# Minibinder mutations against a ferritin family protein

The target is a ferritin family protein from Candidatus Woesearchaeota archaeon.

Target sequence: MEKEFIEALKYALDFEIKGEKIYRSIAENSEDEFVKNTFNGLADDEVVHEKVIKEYMEGKADFSALQKVTLDPKRFFGTVTEEFKQRAKKHGAELKPFDTGIELEKQSIAYYKEQFGKAKTEEAKKFFEFLIKQEEFHLKTLQEAKDFLGDPENFYVEFERWSLEG

Starting binder sequence: QLERIKRLIARLQRKINRVEEKLARVQKRIDENPGSPPGNEEDEEEASELQDELFDLQLKLFKAKLAYPVLEVKREEREEEKRERRQ

In silico complex, binder last:
């Protein structure tokens, strides 16, 4: 494993640790179950990424171990339907945590895309492509949650349009 | 409209389950056959395609489950408006 790749992995690990701590803190400080579930789910994913990056750096895991990490929307979604309905009625939702998360995910994605472009081996390219896919899912989750909380009526209009296309 | 979203959610969940089962089988083949480049490369590509499909399905399911309560609220608001006009 090249020295430059190892340095990139160390930096990626710092991104994941920072993200985990920020998302966990947001969840702990919120009284909103929707917000708590969203940010705890994101934090749990970051912990999985941290473990996989560490094991990869130590030679204990290969690329196939990364492909076993799955996205599971049940962490974001499986608990309280009535609370979602009450959230759809409210105005002036707490949106700043979502802006923080979106910014963090955009920074991580930009870095991982840069590393993908610089990668010299197929292994390194696949590794950063995996991280890009994971963080793009996080970004889209945060964006959809923010749209729902900020303007539920427009969220439904956009959903209906989108669902007809796909 | 609510029933249509419920049917969509059910269909998406069934598709997700099928893709997850298929991915698990492909992953098992990868685990059992390390170091067989032509065969493992084909299995790794299939796993990547299934993960992409799963990503899309899970996002669709997430959006549908958020959209359902929004539609409920809109219907309740229309019923409240009808009652207010009668008064």
């Amino acid at each position: 494993m090249e020295k430059e790749f190892i340095e990139a992995l160390k930096y990626a690990l710092d991104f994941e640790i920072k993200g985990e701590k920020i998302y966990r803190s947001i969840a702990e400080n919120s009284e909103d179950e929707f917000v708590k579930n969203t940010f705890n789910g994101l934090a749990d994913d970051e912990v999985v990424h941290e473990k996989v990056i560490k094991e990869y750096m130590e030679g204990k895991a290969d690329f196939s171990a990364l492909q076993k990490v799955t996205l599971d929307p049940k962490r974001f979604f499986g608990t309280v339907t009535e609370e979602f309905k009450q959230r759809a009625k409210k105005h002036g939702a707490e949106l700043k945590p979502f802006d923080t998360g979106i910014e963090l995910e955009k920074q991580s994605i930009a870095y991982y895309k840069e590393q993908f472009g610089k990668a010299k081996t197929e292994e390194a390219k696949k590794f950063f492509e995996f991280l890009i896919k994971q963080e793009e899912f996080h970004l889209k989750t945060l964006q959809e949650a923010k749209d729902f909380l900020g303007d539920p009526e427009n969220f439904y209009v956009e959903f209906e349009r989108w669902s007809l296309e796909g | 409209q609510l029933e249509r979203i419920k049917r969509l959610i059910a269909r998406l969940q069934r598709k997700i389950n099928r893709v997850e089962e298929k991915l698990a089988r492909v992953q098992k083949r990868i685990d059992e056959n390390p170091g067989s480049p032509p065969g493992n490369e084909e299995d790794e590509e299939e796993a990547s395609e299934l993960q992409d499909e799963l990503f899309d399905l899970q996002l669709k399911l997430f959006k549908a489950k958020l959209a359902y309560p929004v539609l409920e609220v809109k219907r309740e608001e229309r019923e409240e408006e009808k009652r207010e006009r009668r008064q």

All structures and binding outcomes here are computed, not measured.

## Candidate 1

With E44→R and L66→K, predicted binding is greatly weakened relative to the starting design. Binder E44 forms a salt bridge with target K126, while L66 nestles among target F34, F148 and F155. The variant cannot be placed reliably, but charge repulsion at K126 or a lysine buried among aromatic rings could explain the loss. The start remains the working design.

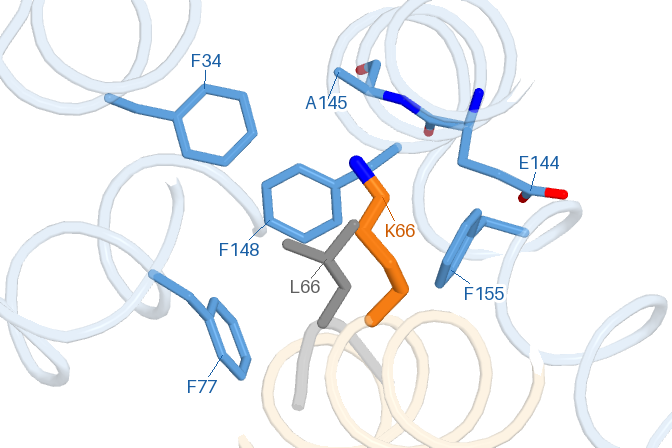
L66→K overlaid on the earlier pose, with the old side chain gray, the new one orange, and target residues including F34, F148 and F155 blue. Dashes in these pictures mark polar contacts in a single prediction; the text counts only contacts that most of the models share.

## Candidate 2

Upon Q27→F and K74→M, the complex is predicted to form more readily. In the binder's first helix, F27 gives up a hydrogen bond to the target S64 backbone and lies against Q67 and K68. In its second helix, K74 only grazes target Y156, whereas M74 rests on Y156 and E153. Added nonpolar contact at either site may help. Both mutations enter the working design.

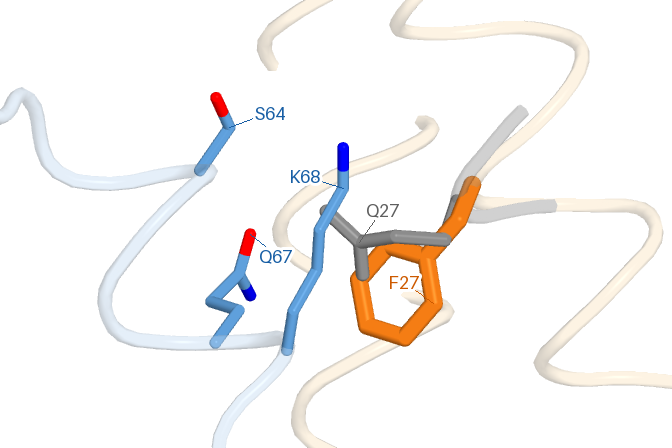
Q27→F beside target S64, Q67 and K68.

## Candidate 3

According to the prediction, L61→Q and E76→Q make the binder worse at holding the target. Binder L61 only brushes target F77, but E76 pairs with target K85. Neither glutamine keeps a stable contact, and the missing salt bridge seems the likelier cost. Neither mutation is kept.

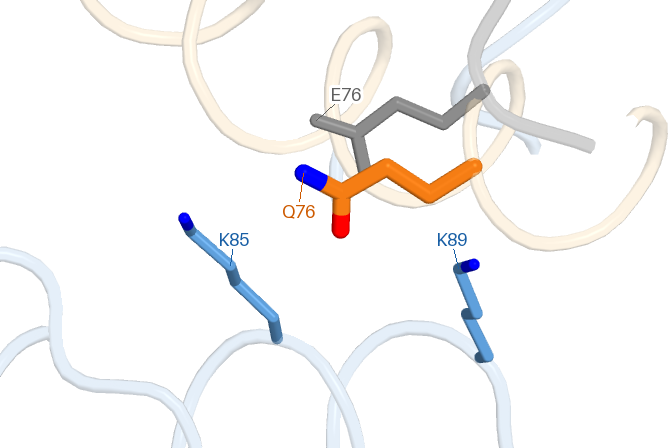
E76→Q near target K85 and K89.

## Candidate 4

With F55→W and L66→N, computed binding goes down sharply. Binder W55 reaches beyond target L71 to P73 and F137. N66 retains target F148 and meets V80, but leaves F34, F84 and F155, and the binder shifts. A polar amide probably suits this aromatic pocket poorly, although the bulky tryptophan may contribute. The working design stands.

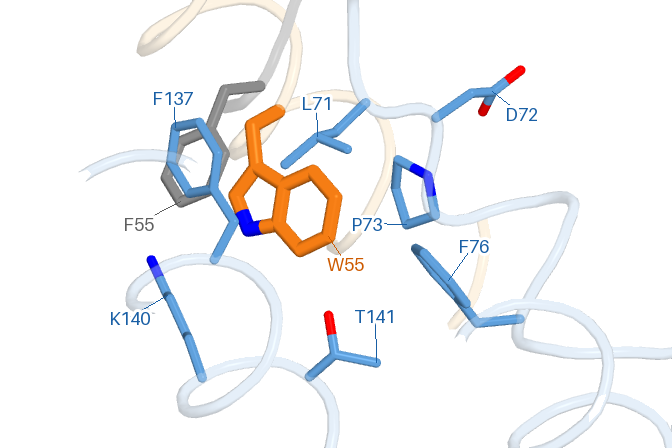
F55→W with target residues including L71, P73 and F137.

## Candidate 5

For F27→L, F55→M, F62→L and L66→Q, the prediction is much weaker binding than the working design's. The original side chains all touch the target, with binder F62 against target F77, T141 and E144. No dependable pose emerges to explain the loss, though another polar residue in the aromatic pocket is a plausible cause. All are discarded.

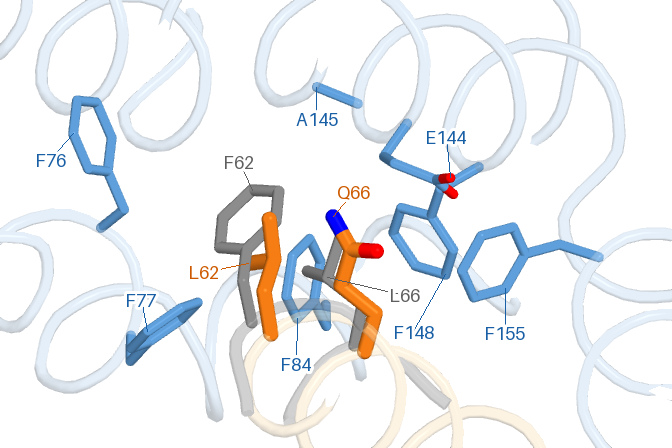
L66→Q and F62→L among target F77, F84, F148 and F155.

## Candidate 6

Upon L66→F and E72→N, the modelled complex forms far less readily. Binder F66 touches target T79 and F84 but loses F34, F148 and F155 as the binder repositions. N72 drops the contact E72 makes with target K85. Phenylalanine is hydrophobic, but its rigid ring may fit less easily than leucine. Neither mutation carries forward.

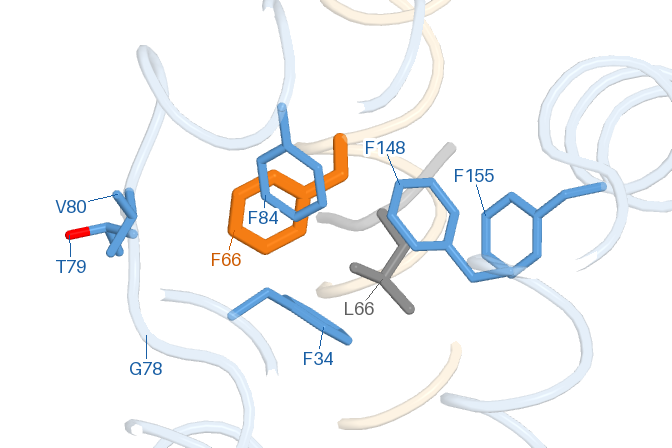
L66→F with target F34, T79, F84, F148 and F155.

## Candidate 7

Q51→I and L66→M are predicted to make the binder better at holding the target. Binder I51 stays against target Q67 without glutamine's hydrogen bond to its backbone. M66 keeps target F34, F148 and F155, exchanging F84 for E144. A flexible nonpolar chain appears compatible with the pocket, but the gain could come from either mutation. Both join the working design.

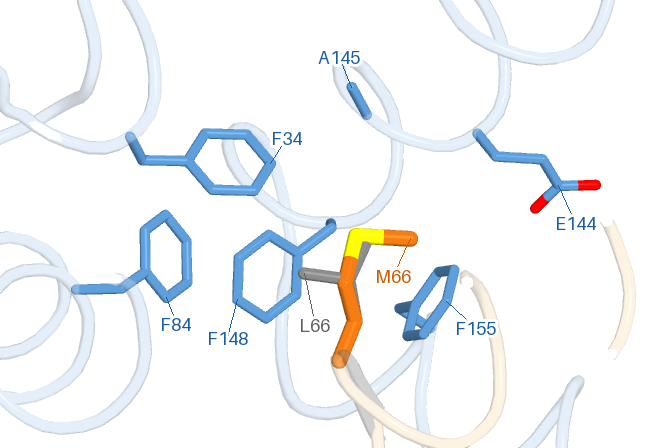
L66→M amid target F34, F84, E144, F148 and F155.

## Candidate 8

With D52→E and L59→Y, expected binding goes down. Binder E52 preserves the salt bridge to target K133, and Y59 keeps target K140 while adding a hydrogen bond to E144. Elsewhere, binder F62 loses target A145 and binder K63 loses target F155, so the larger side chains may disturb neighbouring packing. The pair is dropped.

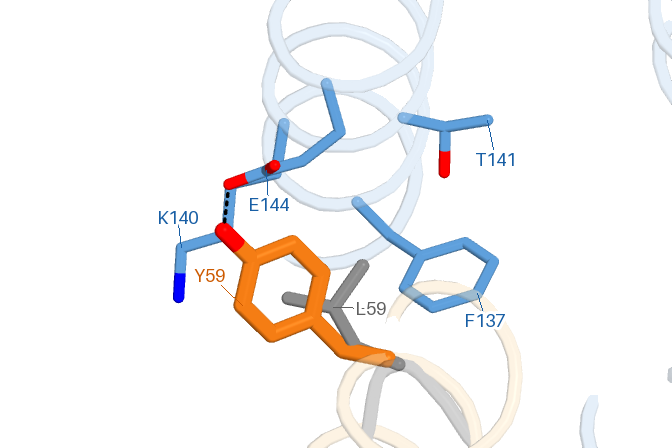
L59→Y beside target F137, K140, T141 and E144.

## Candidate 9

For F62→M and M66→L, predicted binding is essentially unchanged from the working design. Binder M62 covers the same target residues as phenylalanine: F77, T141, E144 and A145. L66 recovers target F84 in place of E144. These nonpolar exchanges appear tolerated together, and the working design retains F62 and M66.

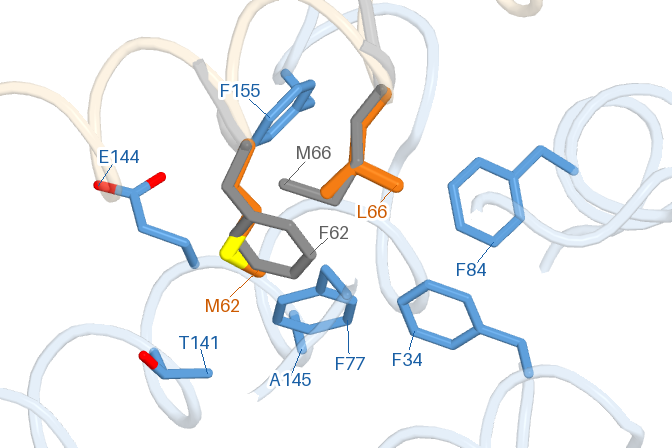
F62→M and M66→L with target F34, F77, F84 and E144.

## Candidate 10

Upon F27→Y, S48→T, F55→M and M66→F, the complex is expected to form less readily. Binder Y27 loses target Q67, M55 loses target K133, and the hydrogen bond from position 48 moves from target K133 to Q67. F66 does reach the pocket's aromatic rings here, so the cost may lie partly in the reduced contact with K133. None is adopted.

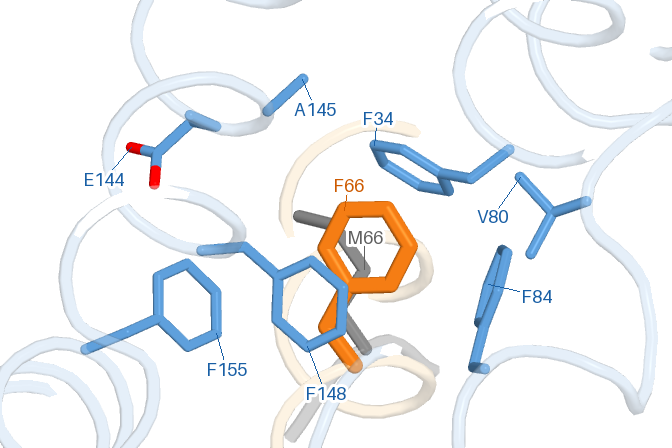
M66→F among target F34, F84, F148 and F155.

## Candidate 11

According to the prediction, M74→H and E76→K loosen the binder's hold. Binder H74 hydrogen-bonds to target E153 but lacks methionine's contact with Y156. K76 puts a positive charge beside target K85, replacing a salt bridge with likely repulsion. Together with candidate 3, this suggests that position 76 favors an acid. The working design is unchanged.

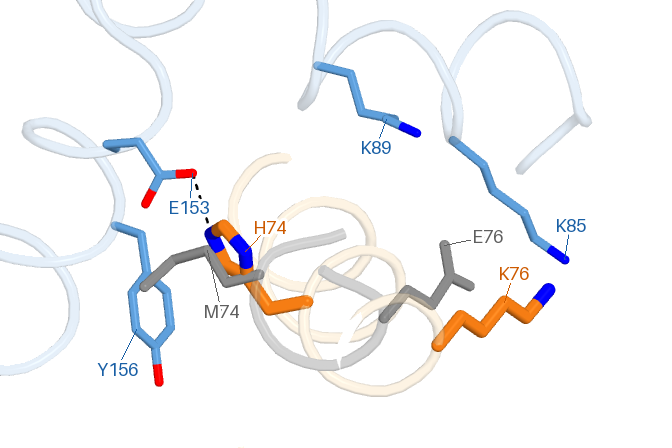
M74→H and E76→K near target K85, K89, E153 and Y156.

## Candidate 12

With L59→F and L61→I, modelled binding falls. Binder position 61 has no lasting target contact either way. F59 extends from target K140 to E144, while binder F62 loses target E144 and A145, and binder K63 loses its salt bridge to E144. As with tyrosine, a ring at 59 may crowd its neighbours. Both leucines stay.

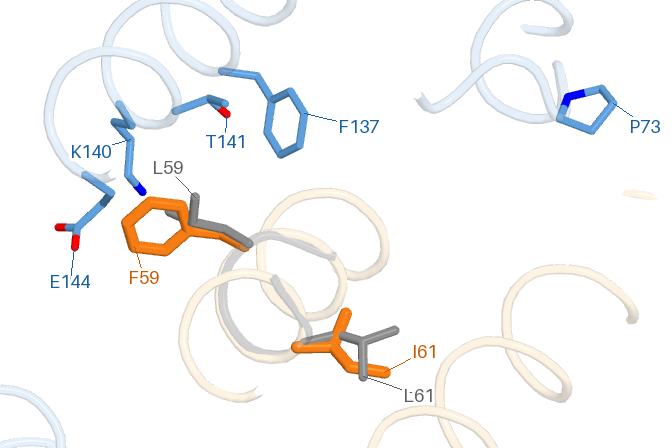
L59→F and L61→I with target P73, F137, K140 and E144.

## Candidate 13

For E44→Y and L59→A, computed binding is weakened relative to the working design. Binder Y44 lies against target F63 and S64, giving up the K126 salt bridge and a backbone hydrogen bond to Q67. A59 still touches target K140 but offers less surface than leucine. Either change could be responsible, and neither is kept.

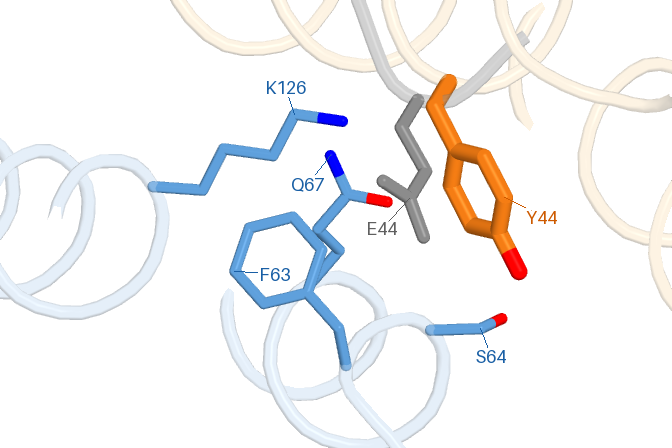
E44→Y beside target F63, S64, Q67 and K126.

## Candidate 14

Upon R4→S and F27→Q, the predicted complex forms less readily. Binder R4 pairs with target E160, hydrogen-bonds to S163 and touches L164; the short serine sustains none of this. Q27 only skims target S64 and Q67, whereas F27 lies along Q67 and K68. Both losses plausibly matter, and the working design keeps R4 and F27.

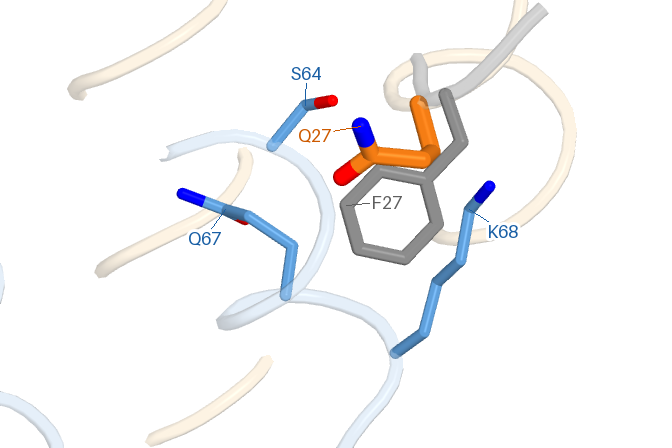
F27→Q near target S64, Q67 and K68.

## Candidate 15

E44→Q, Q58→K, F62→L and P69→G are predicted to improve the binder's hold on the target. Binder Q44 loses the salt bridge to target K126, yet still touches it and F63, and hydrogen-bonds to Q67. K58 keeps target F137 and trades P73 for a hydrogen bond to the T70 backbone. L62 leaves phenylalanine's partners for target F84, and G69 only grazes target K85, where proline rests.

Binder loop residues P37 and P38 also gain contacts around target D62, E123 and K126. The benefit may come from this broader rearrangement, and no single mutation can be credited. All four enter the working design.

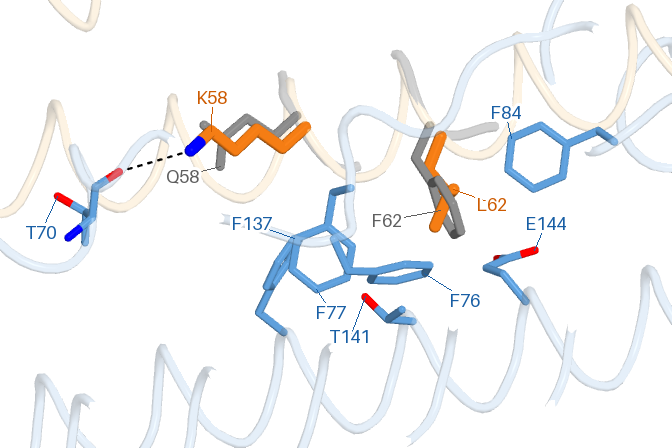
F62→L and Q58→K with target T70, F77, F84 and F137.

## Candidate 16

With E20→R and F55→Y, predicted binding stays about level. Binder R20 replaces packing against target L71 with a hydrogen bond to its backbone. Y55 meets target T70, K133, Q134 and F137 just as phenylalanine does, suggesting that the hydroxyl adds little. Neither mutation carries forward.

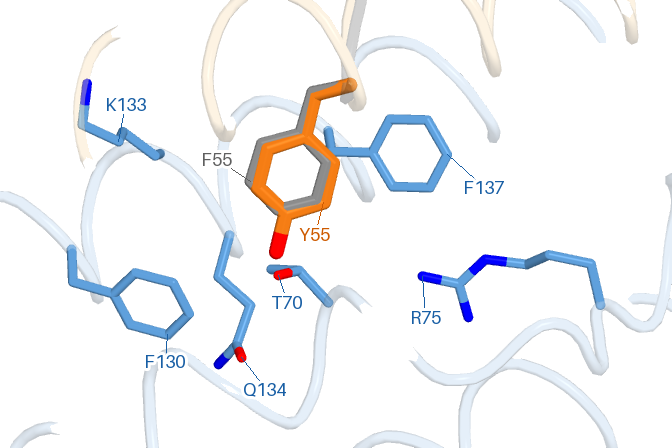
F55→Y beside target T70, K133, Q134 and F137.

## Final design and target preferences

Candidate 15 is the best overall, combining Q27→F, E44→Q, Q51→I, Q58→K, F62→L, L66→M, P69→G and K74→M. Its predicted binding is far better than the start's, and its interface is modelled with confidence.

Final binder sequence: QLERIKRLIARLQRKINRVEEKLARVFKRIDENPGSPPGNEEDQEEASELIDELFDLKLKLLKAKMAYGVLEVMREEREEEKRERRQ

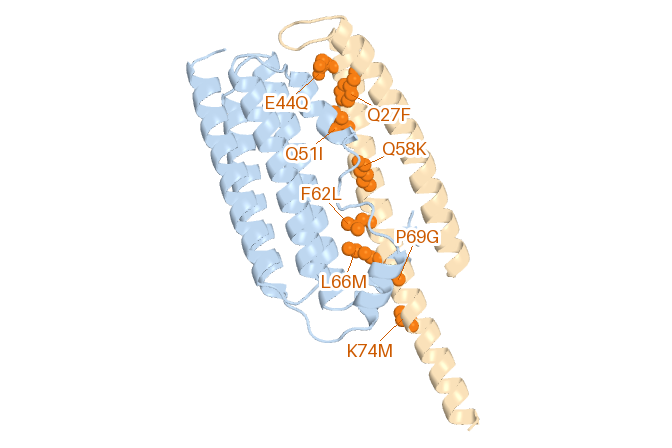
The final complex, with the target pale blue, the binder pale orange and side chains that differ from the start as orange spheres.

Because the mutations come in groups, preferences at single positions are inferences. The predictions favor a largely nonpolar face along the binder's second helix. Position 66 suits methionine or leucine in the pocket of target F34, F84, F148 and F155. Position 55 accommodates phenylalanine or tyrosine against target F137, and 62 accepts phenylalanine, methionine or leucine, depending on context. Binder F27 and I51 near target Q67, and M74 on target Y156, accompany predicted gains.

Around this face, the predictions favor complementary charges: binder R4 with target E160, D31 with target K68, D52 with target K133, K63 with target E144, and E76 with target K85. Binder position 44 suits glutamine or glutamate, and lysine at 58 can reach the target backbone.

In the binder, the predictions argue against rings or alanine at 59, arginine or tyrosine at 44, and removing the acid at 76. Phenylalanine at 66 also fares poorly, and every polar or charged residue tried there accompanies a large predicted loss.